The starting design is an antibody Fv that sits against a largely helical surface of a DNA-binding protein from Neisseriales, with both its heavy chain (HC) and light chain (LC) in contact. All structures and effects here come from a prediction model, and real binding may differ.

Target sequence: MELSVYIHCVGDETAARQFGVAIRTASSWRRMERAPSPQQALKIVELSAGKVDWKGIYAPYARHRLRRAGERSLPSSLLLGD

Starting design: VH: QVQLQQSGAELVKPGASVKLSCKASGYTFIGPYFYWVKQRPGQGLEWIGEINPINGKTNFNEKFKSKATLTVDKSSSTAYMQLSSLTSEDSAVYYCTRGFFLEYWGQGTLVTVSA VL: DIQMTQSPASLSVSVGETVTITCRASENINGNLAWYQQKQGKSPQLLVYAGKYKADGVPSRFSGSGSGTQYSLKINSLQSEDFGSYYCQHSSSSNSTFGGGTKLEIK

Here is the predicted structure of the unmutated complex.
Amino acid sequence: MELSVYIHCVGDETAARQFGVAIRTASSWRRMERAPSPQQALKIVELSAGKVDWKGIYAPYARHRLRRAGERSLPSSLLLGD
Amino acid sequence: QVQLQQSGAELVKPGASVKLSCKASGYTFIGPYFYWVKQRPGQGLEWIGEINPINGKTNFNEKFKSKATLTVDKSSSTAYMQLSSLTSEDSAVYYCTRGFFLEYWGQGTLVTVSA
Amino acid sequence: DIQMTQSPASLSVSVGETVTITCRASENINGNLAWYQQKQGKSPQLLVYAGKYKADGVPSRFSGSGSGTQYSLKINSLQSEDFGSYYCQHSSSSNSTFGGGTKLEIK
Repeated sequence: MELSVYIHCVGDETAARQFGVAIRTASSWRRMERAPSPQQALKIVELSAGKVDWKGIYAPYARHRLRRAGERSLPSSLLLGD
Repeated sequence: QVQLQQSGAELVKPGASVKLSCKASGYTFIGPYFYWVKQRPGQGLEWIGEINPINGKTNFNEKFKSKATLTVDKSSSTAYMQLSSLTSEDSAVYYCTRGFFLEYWGQGTLVTVSA
Repeated sequence: DIQMTQSPASLSVSVGETVTITCRASENINGNLAWYQQKQGKSPQLLVYAGKYKADGVPSRFSGSGSGTQYSLKINSLQSEDFGSYYCQHSSSSNSTFGGGTKLEIK
């Protein structure tokens, strides 16, 4: 289960309480503005009994960052070059 | 492997109090809330309340707010529930559970209130 | 407080039949609903979490579905070990509520 989907399901306040973080931190994870630190991710995985796993924490975040990087890094003409 | 070991069956008289325990093992972190659930014979499950083992904060089903007191001993990873002013309505199996989706359940403690 | 109305309260069925159990929440719960199985004399066990995700080790014949206020647990091709009681559950930051339960009995 993706971390952002989990936080959407239970709400920011509930997720923050469960993970022991500020509500702002939980909402930033839901919006993929930030990702948990490795220590925070280990805690999320254990506390969720693996239902929110390492892949669910980081893969969506990484894809989100790559999409945003791709949108800003090259003009359409360069991507279509040749 | 997470395990929750609950204290043994209790036979108590009306008006008395009883203190039940739930010892957790298998967690790296102190973190997960302890939840308590009541089940009367042949009946469904009722949520009693929860306690945060880090800071001792509690939330209760309003029905149980004056009946149950929740505490935790962080150093032994043991949660306690005290039930006061016992009546026959308190005769039940009491479970402790942990996990975001109540993945882990103790074996239950039978409390029998009998004159 | 959010109230959970579970139906039916009991059901008498044969091995091999398909069963659907429903839960209605008094307000939108955004899929924050779990299903538990309790066999006679045992502690409850998680079957489905977050409305539709199966817990580890749960047979493929179990499935959860629903959204908003209406949720269902379906058991396809019922097996003898599936008889027992089933409960839905919702929790928020301040409260948790179980449905009234469904007792699934052999016909």

Numbering runs sequentially along each chain and follows no antibody scheme. In CDR-H1, HC Y27, T28 and F29 gather around target E46, and HC P32 rests on target L47. In CDR-H3, HC F100 and F101 lie against target Y6 and its neighbors. Salt bridges join HC E50 to target R17 and HC E103 to target K51. The LC covers target M1, C9, V10, E13 and T14 and also reaches R17 and K51. This design is the current lead until a mutant improves on it.

The first mutant is HC T28V + HC Y33I, both in CDR-H1. HC T28 hydrogen-bonds to target E46 through side chain and backbone, while HC Y33 leans on target R17. The pair is predicted to be harmless, with no gain, and is not kept. The valine retains the backbone bond and touches E46, and the isoleucine still meets R17. Neither hydroxyl seems essential.

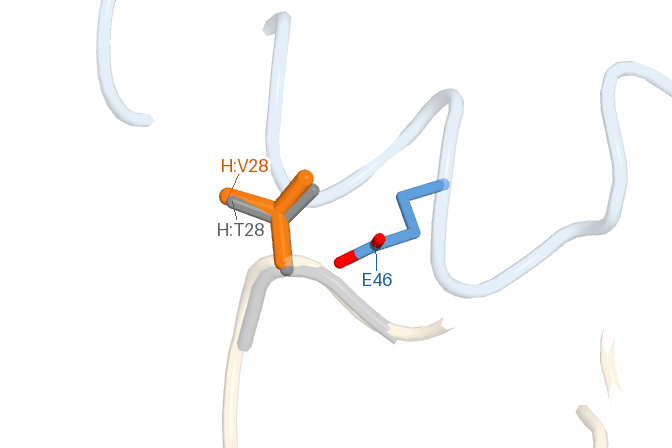
HC T28V beside target E46, with the old side chain in gray, the new one in orange and the target in blue. Only one of the repeated predictions is pictured each time, with dashes for its possible hydrogen bonds; a bond that most other predictions lack is treated as absent in the text.

Next comes HC F29R + HC Y33Q + LC N30I + LC A50W. HC F29 lies across target L42, K43 and E46, and HC Y33 meets target R17. LC N30 grazes target C9, and LC A50 touches target M1. This set is predicted to diminish binding sharply. The model cannot place the antibody reliably, so there are no new contacts to read. A charge on a largely hydrophobic patch or a bulky indole in place of a methyl could be responsible, but the mutations cannot be separated.

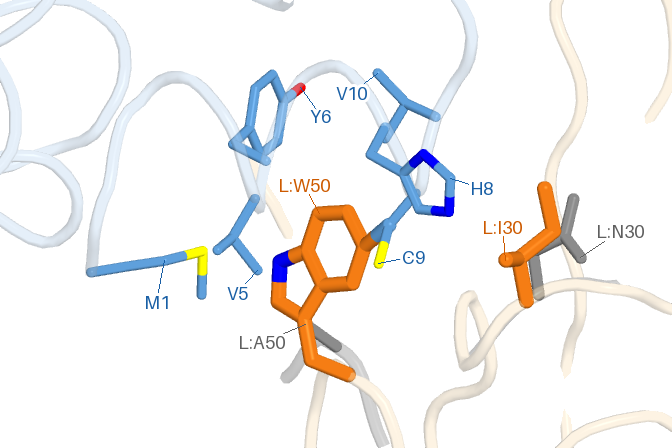
LC A50W and LC N30I near target M1, V5, Y6, H8, C9 and V10.

In HC P32M + LC A55N, the proline sits on target L47, and the CDR-L2 alanine has no lasting contact with the target. The mutant is expected to enhance affinity and becomes the current lead. HC M32 stays on L47, and LC N55 adds a hydrogen bond to target K51. CDR-H1 also shifts: HC F29 trades target L42 for L47, and HC T28 loses its bonds to target E46. An amide suits the lysine's amino group and a flexible, nonpolar methionine suits the leucine, so either may contribute.

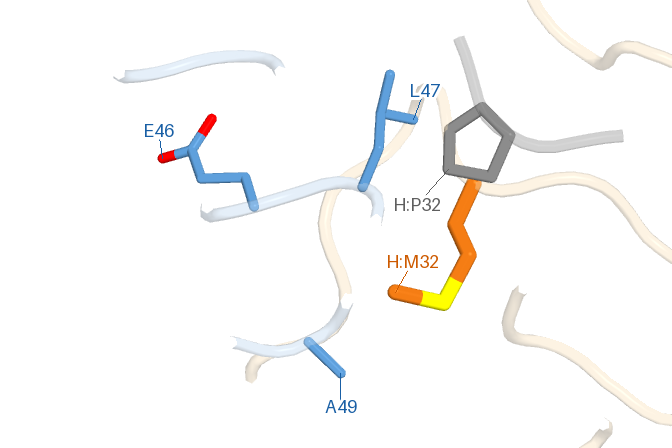
HC P32M with target E46, L47 and A49.

HC E50Y + LC N55Y puts tyrosines in place of the CDR-H2 salt bridge to target R17 and the new hydrogen bond to target K51. A large drop in affinity is expected, and no dependable structure of the complex emerges. Both sites face positive charges, where bulky neutral rings are probably poor substitutes for a carboxylate and a small amide.

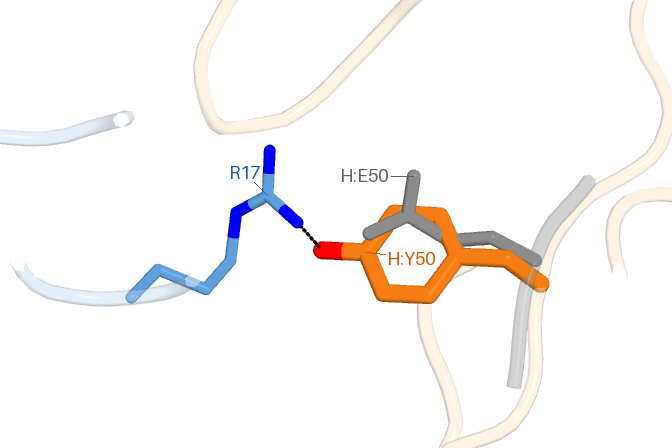
HC E50Y next to target R17.

The next mutant is HC Y33F + LC S93G. In the current lead, HC Y33 hydrogen-bonds to the backbone of target R17. LC S93, in CDR-L3, touches target E13 and T14 and makes backbone hydrogen bonds to T14 and R17. The changes are predicted to boost binding, and both are carried forward. HC F33 now only brushes target R17 and Q18, and LC G93 is just within reach of T14 and R17. These thinner contacts do not explain the gain.

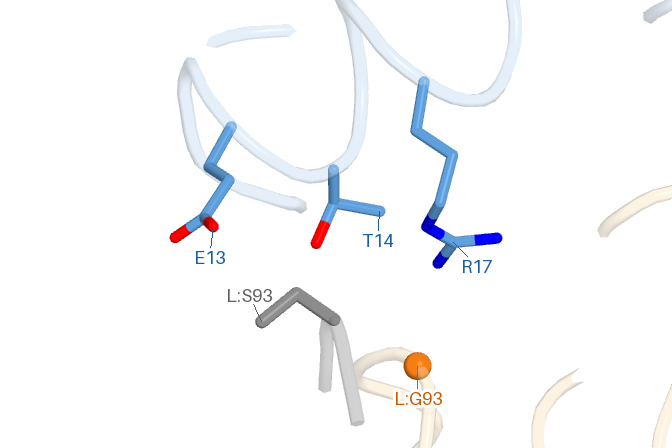
LC S93G with target E13, T14 and R17.

HC F100I + HC E103K alters CDR-H3, where the phenylalanine nestles among target Q18, F19, L47 and S48 and the glutamate pairs with target K51. The combination is predicted to be very harmful. HC I100 keeps most of those neighbors, exchanging F19 for target Y6, and CDR-H1 even gains contacts. HC K103, however, puts a positive charge beside K51. Repulsion in place of a salt bridge is the likeliest cause, though losing the ring may add to it.

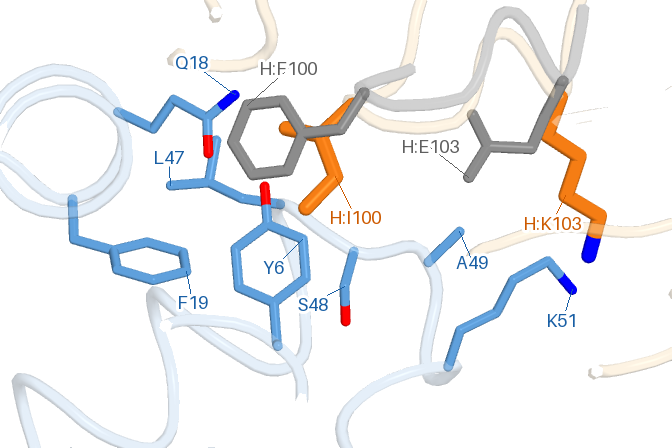
HC F100I and HC E103K among target Y6, Q18, F19, L47, S48, A49 and K51.

HC F101Y + HC E103V + LC N30D + LC G93K spans both chains. HC F101 touches target Y6 and K51, and HC E103 holds its salt bridge to K51. LC N30 skims target H8 and C9, as LC G93 does target T14 and R17. The mutant is expected to reduce affinity greatly. HC Y101 keeps Y6 but loses K51, and HC V103 touches target A49 and K51 without offering a charge. LC D30 stays peripheral, and LC K93 finds no stable partner. The weakened hold on K51 is a plausible reason, suggesting that merely avoiding repulsion there is not enough.

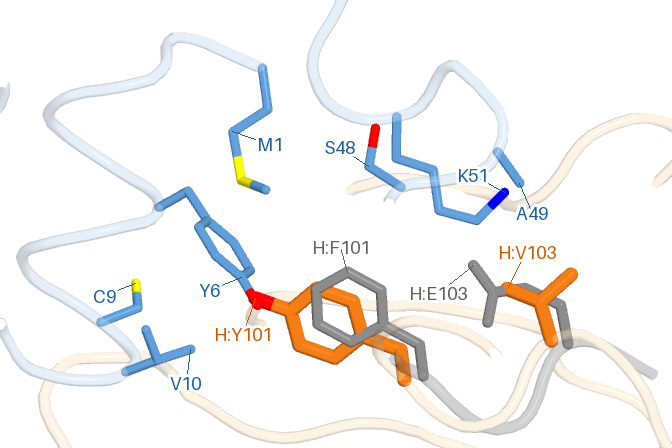
HC F101Y and HC E103V near target Y6, V10, A49 and K51.

In HC F33L + LC Y49I + LC A50S + LC Y53M, the HC phenylalanine lightly touches target R17 and Q18. The framework residue LC Y49 lies against target K51, while LC A50 and Y53 meet target M1. These mutations are predicted to diminish binding severely, and the model settles on no clear binding mode. Removing several aromatic rings at once probably strips away too much packing surface, but no single one can be blamed.

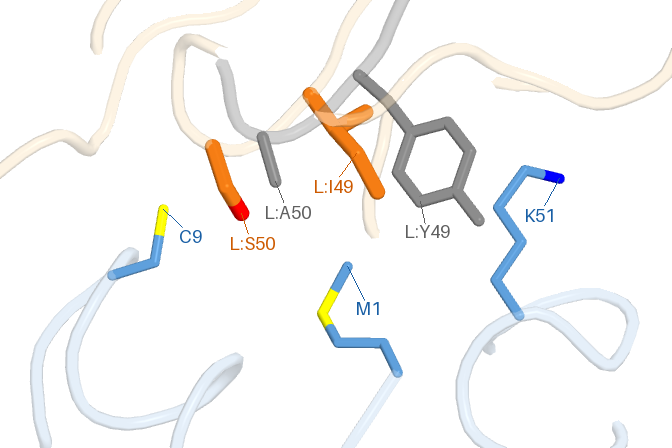
LC Y49I and LC A50S with target M1, C9 and K51.

HC E50D + LC S92I shortens the acid paired with target R17 and enlarges a CDR-L3 serine that has no persistent contact in the current lead. Predicted binding is about unchanged, so the lead stands. HC D50 preserves the salt bridge, and LC I92 only grazes target T14 and Q18. Set beside the earlier tyrosine, this suggests that charge matters more than exact length at HC position 50.

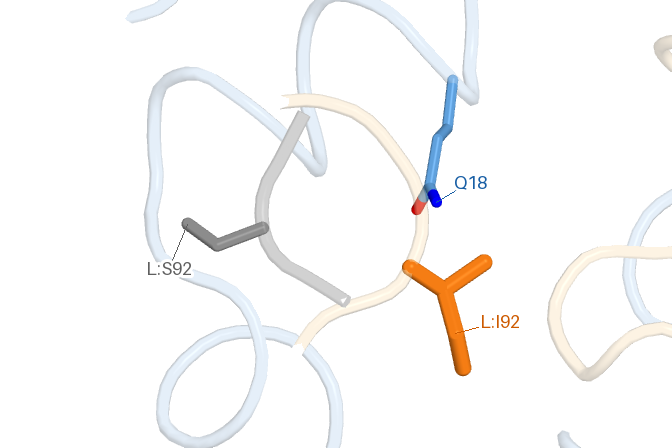
LC S92I near target Q18, with the old binder overlaid on the new pose.

Next is HC F101W + LC G51A + LC K52S + LC G93S. HC F101 contacts target Y6 and K51, LC G51 and K52 make no regular contact, and LC G93 just reaches target T14 and R17. The set is predicted to be helpful and becomes the current lead. HC W101 spans Y6, K51 and now target V10. The restored LC S93 regains target E13 and its backbone bonds to T14 and R17, while LC A51 and S52 remain off the interface. HC F100 leaves target F19, L47 and S48 and now lies on V10, T14 and Q18, and CDR-H1 adds contacts with target K43, E46 and L47. The broader indole may fill this site better, although its share of the gain is not isolated.

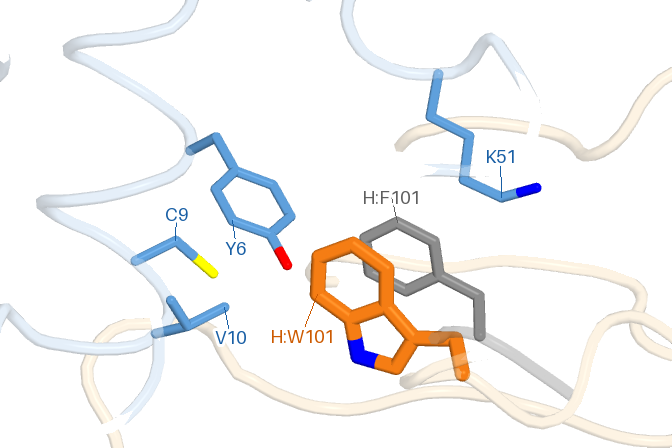
HC F101W with target Y6, C9, V10 and K51.

HC W101F + LC Y49D shrinks the ring spanning target Y6, V10 and K51 and swaps the tyrosine against K51 for an acid. This is expected to reduce affinity substantially. LC D49 does form a salt bridge with K51, but HC F101 holds only Y6. HC F33 also loses target R17, and HC Y35 loses a hydrogen bond to target Q18. An extra charge pair apparently cannot replace aromatic packing around the lysine.

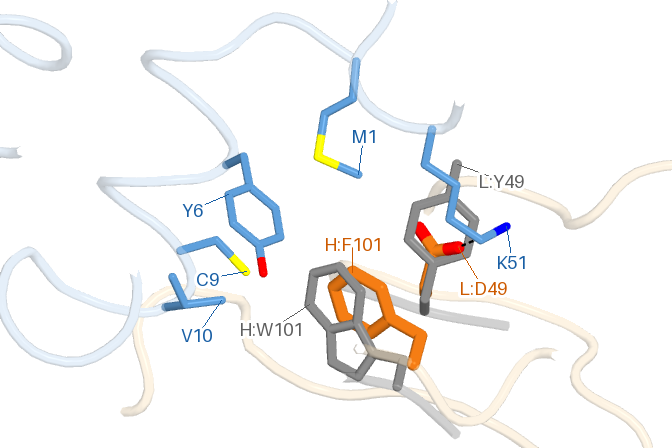
HC W101F and LC Y49D near target M1, Y6, V10 and K51.

In HC F29L + HC F100Y, the first phenylalanine touches target K43, E46 and L47, and the second touches target V10, T14 and Q18. The mutant is predicted to be neutral and is not adopted. HC L29 keeps E46 and L47, HC Y100 keeps the same neighbors, and LC S93 loses its backbone bond to T14. Both sites seem to accept a side chain of similar character.

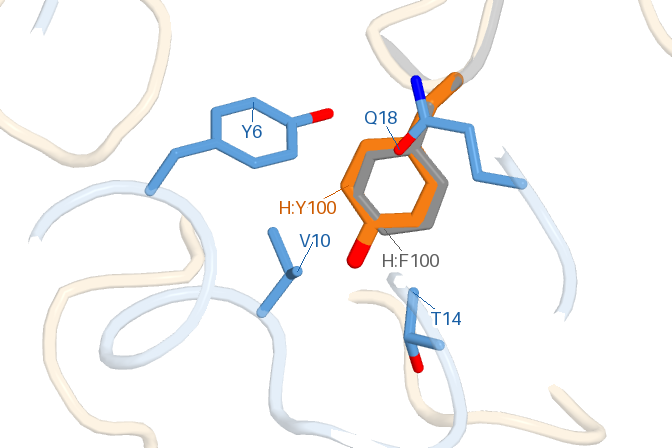
HC F100Y with target Y6, V10, T14 and Q18.

HC M32P + LC S93Y returns proline to the position on target L47 and enlarges the serine that meets target E13, T14 and R17. The pair is predicted to be harmful. CDR-H1 moves back toward its starting arrangement: HC T28 regains its bonds to target E46, HC Y27 loses its own, and HC F29 exchanges L47 for target L42. LC Y93 touches E13 and R17 but lacks the backbone bond to T14. Either the proline's constraint on the loop or the tyrosine's bulk could account for the decline.

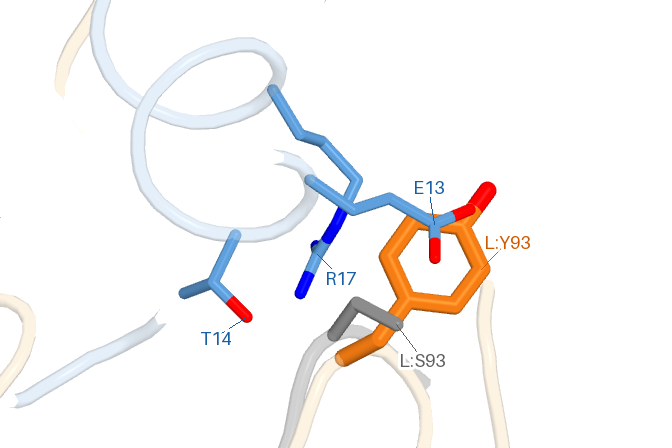
LC S93Y beside target E13, T14 and R17.

LC N32V + LC Y49V replaces the CDR-L1 asparagine on target C9 and V10 and the tyrosine on target K51. It is predicted to diminish binding markedly. Both valines keep those partners, yet HC W101 and E103 lose packing against K51, and HC Y35 loses its bond to target Q18. LC Y49 may help organize the whole site around K51, which would fit the poor results with isoleucine and aspartate, although it is never mutated alone.

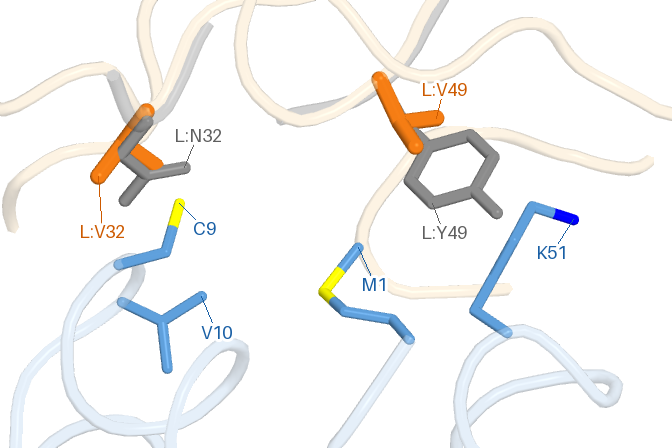
LC N32V and LC Y49V with target M1, C9, V10 and K51.

In HC M32H + HC E103W, the methionine rests on target L47, and the glutamate touches target A49 and bridges to K51. A steep loss of affinity is expected. HC H32 keeps L47 and adds a hydrogen bond to the backbone of target E46. HC W103 touches K51 but cannot form a salt bridge, while HC W101 loses K51 and HC Y35 loses target Q18. As with lysine and valine at HC position 103, the missing negative charge is the likely problem.

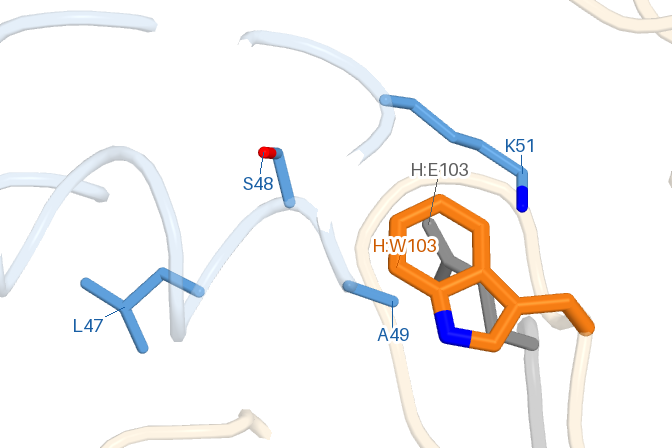
HC E103W near target L47, S48, A49 and K51.

HC F29L + HC Y104F changes the ring on target K43, E46 and L47 and removes the hydroxyl from the tyrosine on target A49. The mutations are predicted to be harmless but bring no benefit, and the lead stays. HC L29 again keeps E46 and L47, and HC F104 still covers A49. Nonpolar contact appears sufficient at both positions.

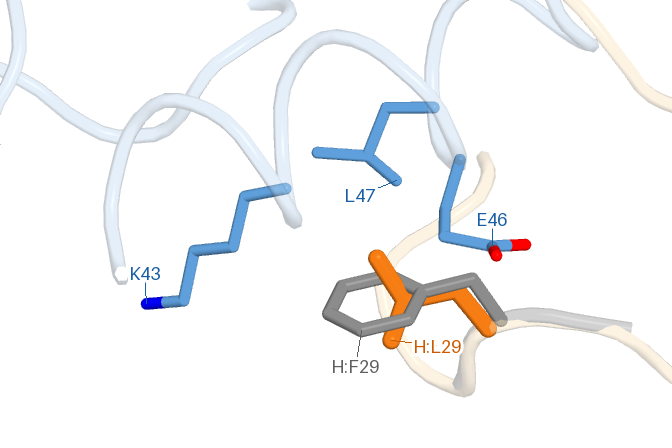
HC F29L with target K43, E46 and L47.

The best design overall is the lead established by HC F101W + LC G51A + LC K52S + LC G93S. Relative to the start, it carries HC P32M + HC Y33F + HC F101W + LC G51A + LC K52S + LC A55N, with LC position 93 back at serine. It is predicted to bind far better than the starting design, and its interface is modelled with confidence.

Final design: VH: QVQLQQSGAELVKPGASVKLSCKASGYTFIGMFFYWVKQRPGQGLEWIGEINPINGKTNFNEKFKSKATLTVDKSSSTAYMQLSSLTSEDSAVYYCTRGFWLEYWGQGTLVTVSA VL: DIQMTQSPASLSVSVGETVTITCRASENINGNLAWYQQKQGKSPQLLVYAASYKNDGVPSRFSGSGSGTQYSLKINSLQSEDFGSYYCQHSSSSNSTFGGGTKLEIK

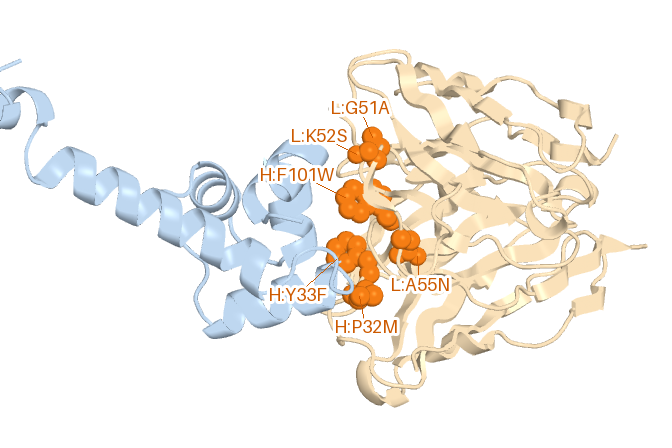
The final complex, with the target in pale blue, the binder in pale orange and the side chains that differ from the start as orange spheres.

The predictions favor a binder that surrounds target K51 with an acid at HC 103, a hydrogen-bonding amide at LC 55 and aromatic rings at LC 49 and HC 101, where tryptophan also covers target Y6 and V10. Target R17 calls for a second acid, glutamate or aspartate, at HC 50. Nearby, the favored design has phenylalanine at HC 33, HC Y35 bonded to target Q18, and a small residue at LC 93, where serine bonds through its backbone to target T14 and R17.

Around target E46, L47 and A49, the predictions favor nonpolar packing: phenylalanine or leucine at HC 29, methionine at HC 32, and tyrosine or phenylalanine at HC 104. Either of those rings also serves at HC 100, against target V10, T14 and Q18. They disfavor removing either acid, placing a positive charge beside K51, and trading the rings around it for smaller side chains, even one that adds a salt bridge. Because every mutant combines several changes, these preferences are inferred from recurring patterns.